Nanobody substitutions against an IS200/IS605 family transposase

The target is the IS200/IS605 family transposase from Mycobacteroides abscessus.

Target sequence: MDVRTAGPVVYSLQVQLIFTLKHRRGVFTQELLDRCEQVIGAICRIYGSELREFHGSADHVRLVVHHPPTVAISRLANNIQVISARRLRQEFPEHNLWSPSYFAATCGEPLATMAEYVEQHRRQRPP

Starting nanobody, numbered sequentially rather than by an antibody scheme: QVKLEESGGGLVQAGGSLRLSCAASERPSRVYEMAWFRQAPGAEREFVAVIIWVLDIAYYADSVKGRFTISRDNAKVTVYLQMNNLKREDTAVYFCAVRTFRRLRGRRRFEYYWGQGTQVTVSS

Computed backbone of the complex, before any changes:
Amino acid sequence: MDVRTAGPVVYSLQVQLIFTLKHRRGVFTQELLDRCEQVIGAICRIYGSELREFHGSADHVRLVVHHPPTVAISRLANNIQVISARRLRQEFPEHNLWSPSYFAATCGEPLATMAEYVEQHRRQRPP
Amino acid sequence: QVKLEESGGGLVQAGGSLRLSCAASERPSRVYEMAWFRQAPGAEREFVAVIIWVLDIAYYADSVKGRFTISRDNAKVTVYLQMNNLKREDTAVYFCAVRTFRRLRGRRRFEYYWGQGTQVTVSS
């Protein structure tokens, strides 16, 4: 129940995002995950948003982002993917990072639905 | 328990320059952003500049754009404020602030710490 204000508007808007690694052979190390979190957190801040939760796995991340009503989710997700990949490539030059697809849902979406998205994407990723 | 050590304030004539420094007792990897605020006598504390630490990207209040520059030294965990072309309305106590974060079970927790402030006085 964390609310924010922008002028006369009071809001509490959160989105869950799932980004998956582009290639099956790619696997997150803990070092890469830590840097992803830091960089993605900063990108969210730049776009008026706040990364509230970051959950890393071997081949995907799940984010909870609190955002203002004026931020388009598709633009936020695209900017996170593009900017983080570019920035992290400076530190991890052999990582291409993100699949161009992503999952987005409001908070409260069942974990089973998110798990099904991840599983289906794993089957479709190129080697 | 992050401590902030500010320096560089003082008295300067209008049109002059000052450089403020602030060192944080924290690891660079835990710093989310560092910022400068100021408070003139009888006024509320107002935002001056912020640097988003990991991306080294700066934002400024409209009143200081083009005159002030915020920068950082990551290894020393130190933020600077270069203040040029100072005006009488820039007279204030300048406060350094740091926003740090930790992750606990996936959730990000933020803490804010403030310096004690350093006086900047711009005379005619």
């Amino acid at each position: 129940m964390d609310v924010r204000t922008a002028g006369p508007v009071v809001y509490s808007l959160q989105v869950q995002l799932i980004f998956t690694l582009k290639h099956r052979r790619g696997v997150f190390t803990q070092e890469l995950l830590d840097r992803c979190e830091q960089v993605i957190g900063a990108i969210c801040r730049i776009y008026g948003s706040e990364l509230r939760e970051f959950h890393g796995s071997a081949d995907h991340v799940r984010l909870v982002v609190h955002h203002p009503p004026t931020v388009a989710i598709s633009r936020l997700a695209n900017n996170i993917q593009v900017i983080s990949a570019r920035r992290l490539r400076q530190e991890f030059p052999e990582h291409n990072l993100w699949s161009p697809s992503y999952f987005a849902a409001t908070c409260g979406e069942p974990l089973a639905t998110m798990a099904e998205y991840v599983e289906q994407h794993r089957r479709q990723r190129p080697p | 328990q992050v401590k902030l050590e500010e320096s560089g304030g003082g008295l300067v004539q209008a049109g002059g320059s000052l450089r403020l420094s602030c060192a944080a007792s924290e690891r660079p990897s835990r710093v989310y952003e560092m910022a400068w605020f100021r408070q003139a006598p009888g006024a509320e504390r107002e935002f001056v500049a912020v640097i988003i630490w990991v991306l080294d990207i700066a934002y400024y209040a409209d009143s200081v754009k083009g005159r002030f520059t915020i920068s950082r030294d990551n290894a020393k965990v130190t933020v600077y404020l270069q203040m040029n072309n100072l005006k009488r309305e820039d007279t204030a106590v300048y406060f350094c602030a740091v926003r740090t974060f930790r992750r606990l079970r996936g959730r990000r927790r933020f803490e804010y710490y403030w310096g004690q402030g350093t006086q900047v006085t711009v005379s005619s």

All structures and effects on binding here are computed, so they are plausible guesses and not measurements.

1. The first mutant changes Arg103 to Thr in the binder's CDR3. The arginine forms salt bridges with target Asp34 and Glu37 and rests against the latter. The substitution is expected to enhance affinity, and the mutant becomes the incumbent, the design on which further changes are made. Thr103 still lies against Glu37 and hydrogen-bonds to it, so a short polar side chain may fit beside this target helix better than a long, flexible one.

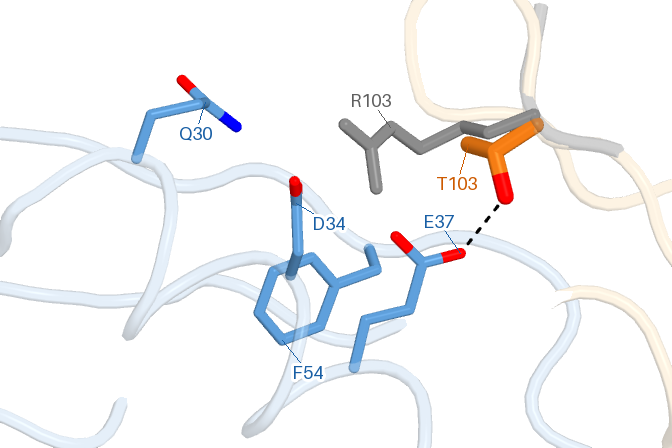
Arg103 to Thr, with the old side chain in gray, the new one in orange and target residues, including Asp34 and Glu37, in blue. Each close-up shows one of several predicted models, with close polar atoms joined by dashes; a bond that most other predictions lack is treated as absent in the text.

2. Binder Arg108 to Ile replaces a CDR3 residue that pairs with target Glu37, touches target Leu51 and Arg52, and hydrogen-bonds to the backbone of both. Predicted affinity is higher, and the substitution is kept. Ile108 loses the salt bridge and the bond to Leu51, but retains the backbone pairing with Arg52 and nestles against all three residues. A branched, nonpolar side chain that favors extended backbone probably suits this position along a target strand.

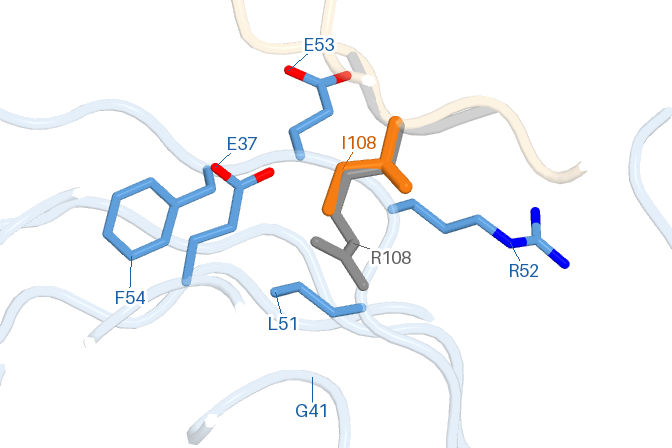
Arg108 to Ile, beside target Glu37, Leu51 and Arg52.

3. In the binder's CDR2, Val54 to Thr alters a side chain that sits against target Val39. Predicted affinity is much lower, so valine stays. The mutant cannot be placed reliably on the target, leaving its contacts unknown. Since the two side chains have nearly the same shape, the likely cost is a hydroxyl group in a nonpolar contact.

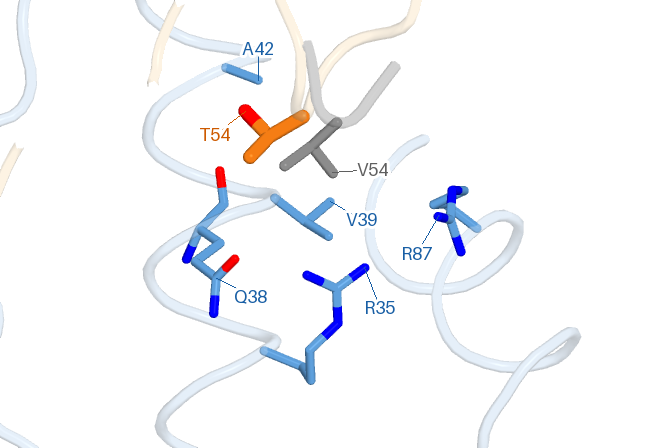
Val54 to Thr, overlaid on the earlier design's pose near target Gln38, Val39 and Ala42.

4. Binder Arg107 to Lys changes a CDR3 residue that lies along target Glu53 and forms a salt bridge with it. Expected affinity is about the same, and the incumbent keeps arginine. Lys107 touches Glu53 without the salt bridge, which suggests that this ion pair contributes little.

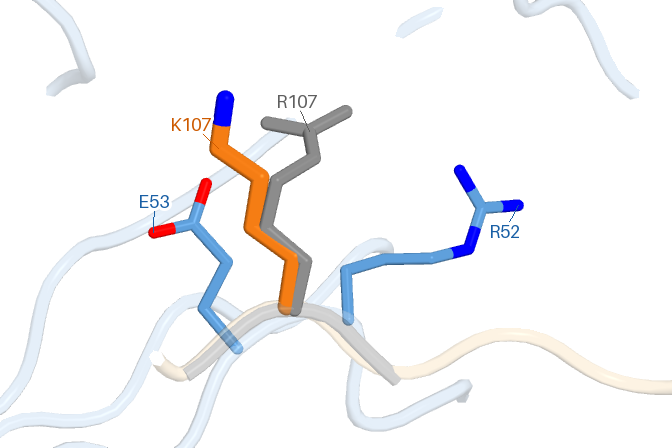
Arg107 to Lys, with target Arg52 and Glu53.

5. This mutant combines binder Pro28 to Ser, Tyr32 to Phe and Phe110 to Tyr. Pro28 has no lasting target contact, Tyr32 touches target Gly41 and Arg45 and bonds to the Gly41 backbone, and Phe110 rests on target Glu50. Together the substitutions are expected to enhance affinity, and all three enter the incumbent. Phe32 gives up the hydrogen bond but also reaches target Ala42, while Tyr110 stays on Glu50 and bonds to the backbone of target Leu51. The backbone of binder Ser29 gains a bond to target Gln38. Any of these changes could help, and their shares cannot be separated.

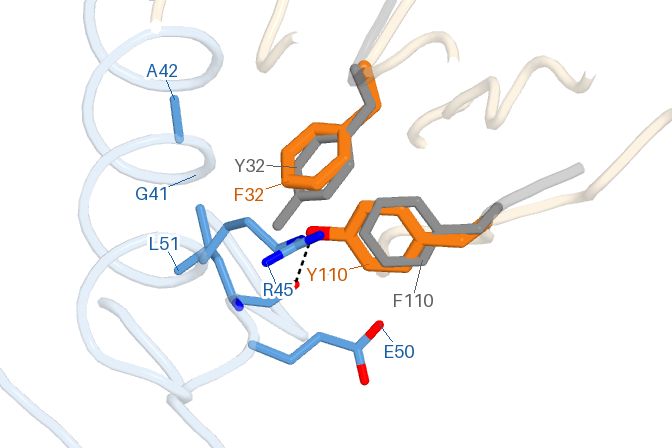
Tyr32 to Phe and Phe110 to Tyr, with target Gly41, Ala42, Arg45, Glu50 and Leu51.

6. Binder Arg99 to His removes a CDR3 arginine that forms a salt bridge with target Glu50 but sits near the like charge of target Arg45. Predicted affinity is lower, and the incumbent stands. His99 makes no persistent contact with the target. The bridge to Glu50 apparently outweighs any repulsion from Arg45.

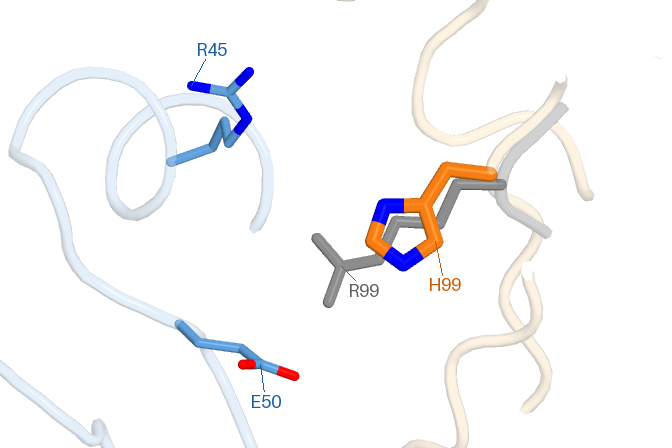
Arg99 to His, near target Arg45 and Glu50.

7. Binder Ile108 to Arg restores the starting residue where isoleucine now touches target Glu37, Leu51, Arg52 and Glu53 and pairs with the Arg52 backbone. The reversal is expected to reduce affinity sharply and is not kept. No dependable bound arrangement emerges. This agrees with a preference for compact, nonpolar packing here, although the contacts do not explain why the loss exceeds the gain in mutant 2.

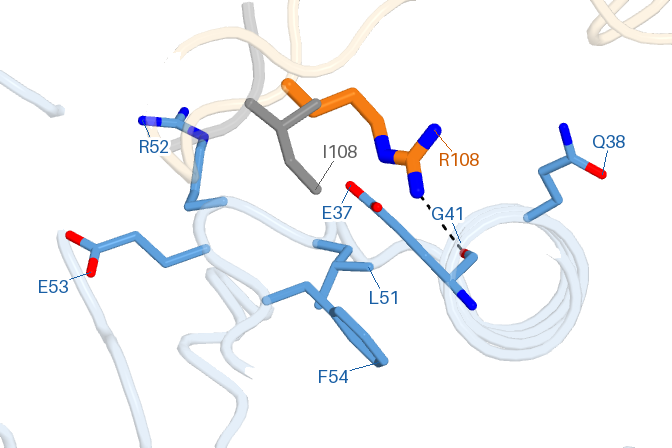
Ile108 to Arg, with target Glu37, Leu51, Arg52 and Glu53.

8. In the binder's CDR1, Phe32 to Arg replaces the ring covering target Gly41, Ala42 and Arg45. Predicted affinity hardly moves, and phenylalanine remains. Arg32 still lies against Gly41 and Arg45 and bonds to the backbone of target Gln38, while binder Ser29 loses its bond to that residue and binder Ile52 leaves Arg45. The gains and losses may cancel, and an aromatic ring seems unnecessary here.

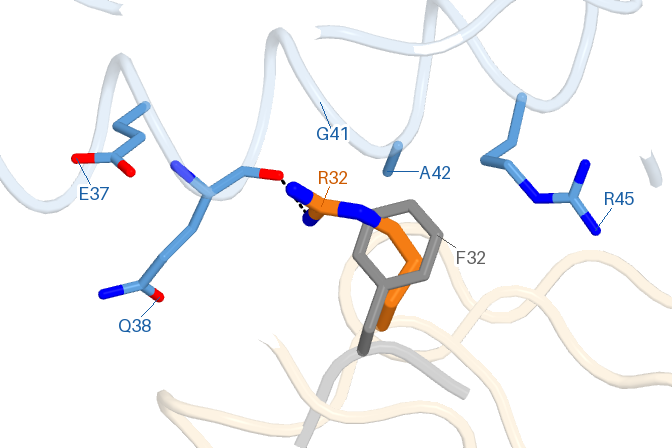
Phe32 to Arg, beside target Gln38, Gly41, Ala42 and Arg45.

9. Three substitutions are made in the binder's CDR3: Arg105 to Asn, Gly106 to Asp and Tyr110 to Trp. Arg105 grazes target His55, Gly106 pairs backbone to backbone with target Phe54, and Tyr110 contacts target Glu50 and the Leu51 backbone. Predicted affinity is far lower, and none is retained. Asn105 has no stable contact, yet Asp106 and Trp110 preserve the earlier interactions and add hydrogen bonds to His55 and Glu50, respectively. Binder Ile108 slips off target Glu53, but the contacts do not account for so large a drop, and no single substitution can be blamed.

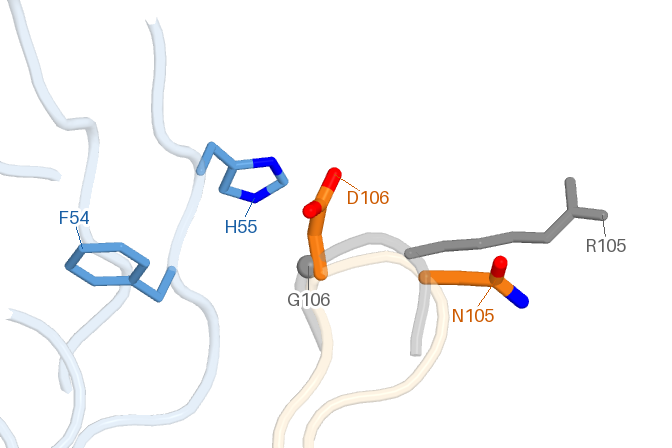
Gly106 to Asp and Arg105 to Asn, with target Phe54 and His55.

10. Binder Ile52 to Asp puts a charge where a CDR2 side chain presses against target Ala42 and Arg45. This is expected to reduce affinity greatly, so the incumbent is unchanged. Asp52 only brushes Ala42 and forms no salt bridge with Arg45. The position probably needs nonpolar bulk, and a carboxylate would shed water here without gaining a partner.

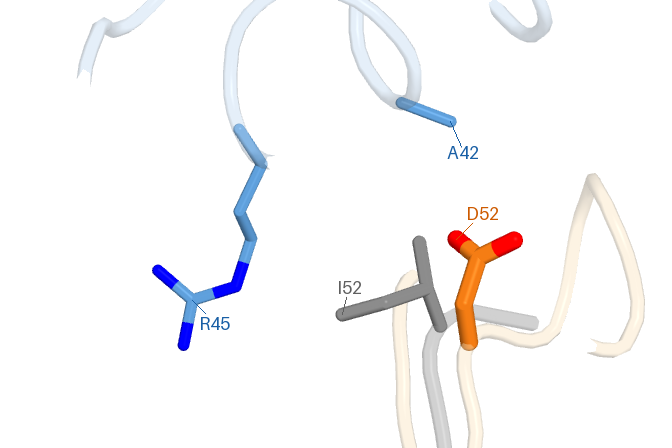
Ile52 to Asp, next to target Ala42 and Arg45.

11. Binder Leu55 to Tyr enlarges the CDR2 residue that meets target Ala42, Ile43 and Arg87. The mutant has lower predicted affinity and is set aside. Tyr55 keeps those neighbors and also reaches target Val39, Ile46 and Ile83. The wider contact does not explain the result, though a rigid ring with a polar tip may fit this largely nonpolar patch less comfortably than leucine.

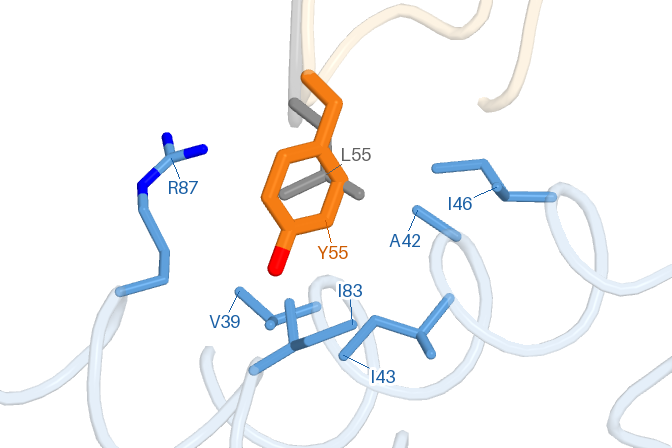
Leu55 to Tyr, among target Val39, Ala42, Ile43, Ile46, Ile83 and Arg87.

12. Binder Gly106 to Leu adds a side chain to the residue whose backbone bonds to that of target Phe54. Affinity is predicted to fall, and glycine stays. Leu106 leans on target His55, but the backbone bond is gone, and binder Thr103 and Ile108 lose their packing against target Glu37 and Glu53, respectively. Glycine's small size and flexibility probably let the loop settle against the strand.

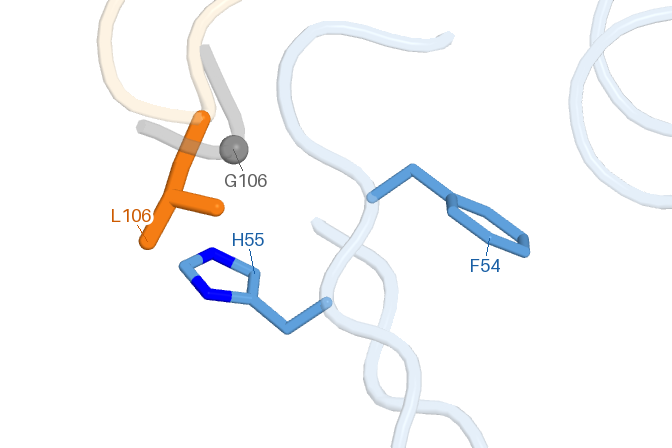
Gly106 to Leu, beside target Phe54 and His55.

13. This mutant carries binder Phe32 to Asn, Leu55 to Ile and Ile57 to Leu. Phe32 covers target Gly41, Ala42 and Arg45, Leu55 meets target Ala42, Ile43 and Arg87, and Ile57 just reaches target Ile46. The combination is expected to reduce affinity and is dropped. Asn32 only skims the ring's former partners, Ile55 trades Ile43 and Arg87 for Ile46, and Leu57 also settles on Ile46. Thinner packing at 32 or shifted packing at 55 could be responsible, but neither is isolated.

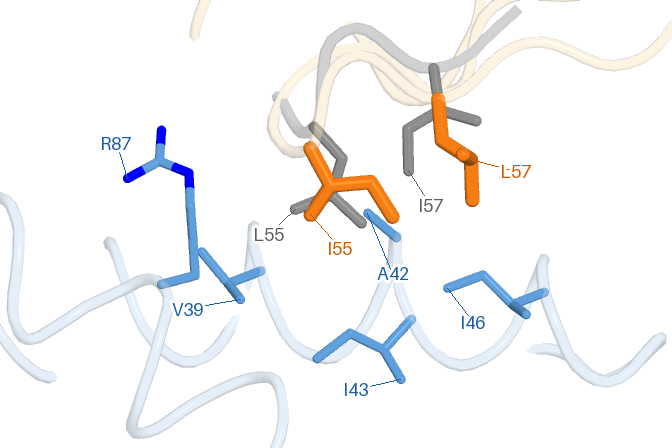
Leu55 to Ile and Ile57 to Leu, with target Ala42, Ile43, Ile46 and Arg87.

14. Binder Phe32 to Gln, Ile52 to Leu and Leu104 to Ile come together. Phe32 and Ile52 both touch target Ala42 and Arg45, Phe32 also covers target Gly41, and Leu104 has no regular partner. Predicted affinity is essentially unchanged, and the incumbent remains. Gln32 and Leu52 both hold on to Arg45, and Leu52 reaches target Ile46. The backbones of binder Ser28 and Val31 take over from Ser29 in bonding to target Gln38. Small adjustments of this kind may offset the lost packing.

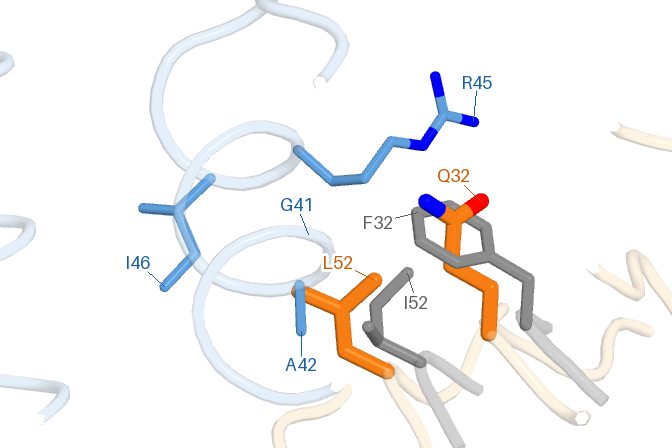
Phe32 to Gln and Ile52 to Leu, near target Gly41, Ala42, Arg45 and Ile46.

15. In the binder's CDR3, Arg105 to Gly is combined with Glu111 to Asn and Tyr112 to Ala. Arg105 lightly touches target His55, and the other two make no sustained target contact. No appreciable change in affinity is expected, and the substitutions are not carried forward. Gly105 still grazes His55, and binder Arg107 regains a salt bridge with target Glu53 that lapsed in mutant 5. The three replaced side chains seem to add little to the interface.

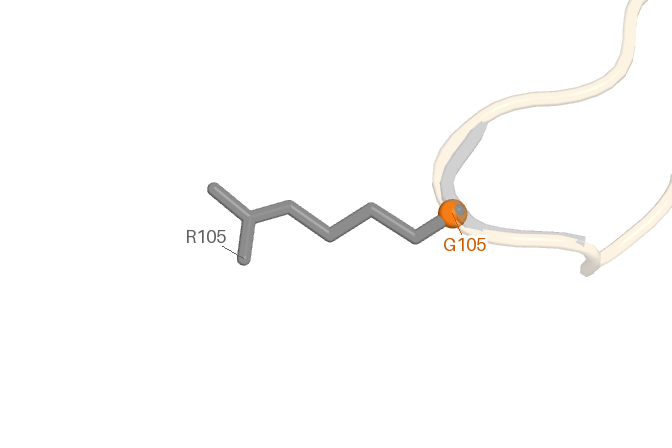
Arg105 to Gly, with no target residue near enough to be drawn.

16. This mutant joins binder Phe32 to Tyr, Tyr59 to Leu and Ile108 to Gln. Phe32 lies over target Gly41, Ala42 and Arg45, and Tyr59 brushes target Ile46. Ile108 sits against target Glu37 and Leu51 through Glu53, pairing with the Arg52 backbone. Predicted affinity is much lower, and the incumbent holds. The bound position is too uncertain to assign new contacts. Losing Ile108 is a reasonable suspect, given mutant 7 and the presence of Tyr32 in earlier incumbents, but the other substitutions may contribute.

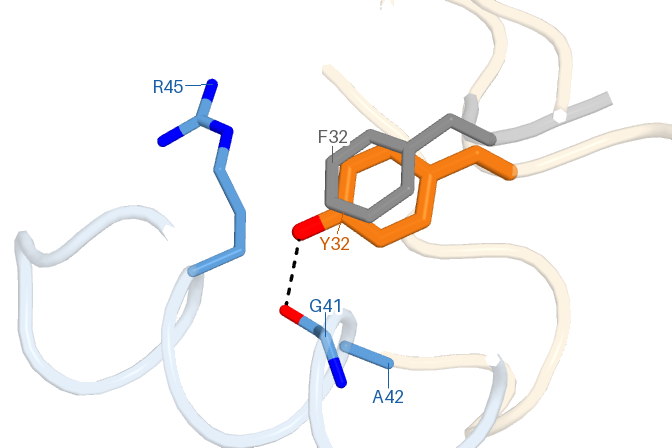
Phe32 to Tyr, with target Gly41, Ala42 and Arg45.

17. Binder Ile52 to Phe puts a ring in place of the branched side chain touching target Ala42 and Arg45. The substitution is expected to reduce affinity and is not adopted. Phe52 keeps Arg45 but exchanges Ala42 for target Ile46, and binder Ile108 loses touch with target Glu53. Leucine makes the same exchange in mutant 14 without a net penalty, so the ring's bulk or shape may be the difficulty.

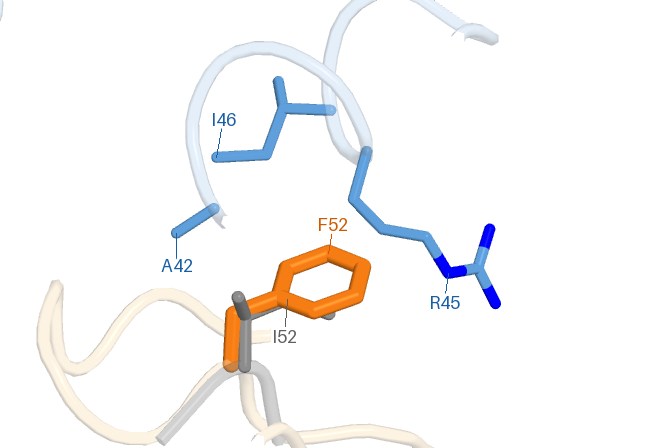
Ile52 to Phe, beside target Ala42, Arg45 and Ile46.

The best design overall is mutant 5, which carries Pro28 to Ser, Tyr32 to Phe, Arg103 to Thr, Arg108 to Ile and Phe110 to Tyr. Its predicted affinity is far higher than that of the starting nanobody, and its interface is modelled with confidence.

Final sequence: QVKLEESGGGLVQAGGSLRLSCAASERSSRVFEMAWFRQAPGAEREFVAVIIWVLDIAYYADSVKGRFTISRDNAKVTVYLQMNNLKREDTAVYFCAVRTFRTLRGRIRYEYYWGQGTQVTVSS

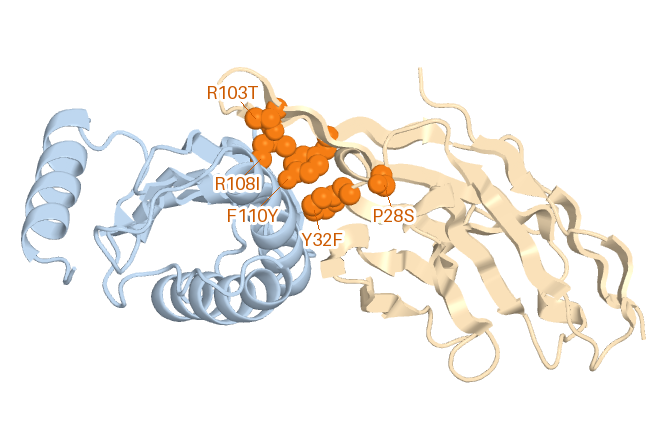
The whole final complex, with the target in pale blue, the binder in pale orange and side chains that differ from the start as orange spheres.

Against this target, the predictions favor a binder whose CDR3 runs along the strand from Glu50 to His55 while CDR1 and CDR2 cover the neighboring helix. In CDR3, Gly106 and Ile108 pair with the backbones of target Phe54 and Arg52, with glycine preferred at the first position and a branched, nonpolar side chain at the second. A short, polar Thr103 suits target Glu37, and a long, positive Arg99 reaches target Glu50. Binder Tyr110 adds a bond to the backbone of target Leu51, though its benefit is never tested alone.

On the helix, the predictions favor aliphatic side chains of moderate size: binder Ile52 against target Ala42 and Arg45, Val54 against target Val39, and Leu55 against target Ala42, Ile43 and nearby Arg87. Binder position 32 is more permissive, accepting phenylalanine, arginine and, alongside other changes, glutamine, all of which rest on target Arg45. Position 107 accepts lysine, and positions 105, 111 and 112 tolerate a joint change to smaller residues.

The changes predicted to weaken binding are polar groups at binder positions 52 and 54, aromatic rings at 52 and 55, histidine at 99, bulk at 106 and arginine at 103 or 108. Extra contacts or salt bridges do not by themselves raise predicted affinity, and close fit appears to matter more on this surface.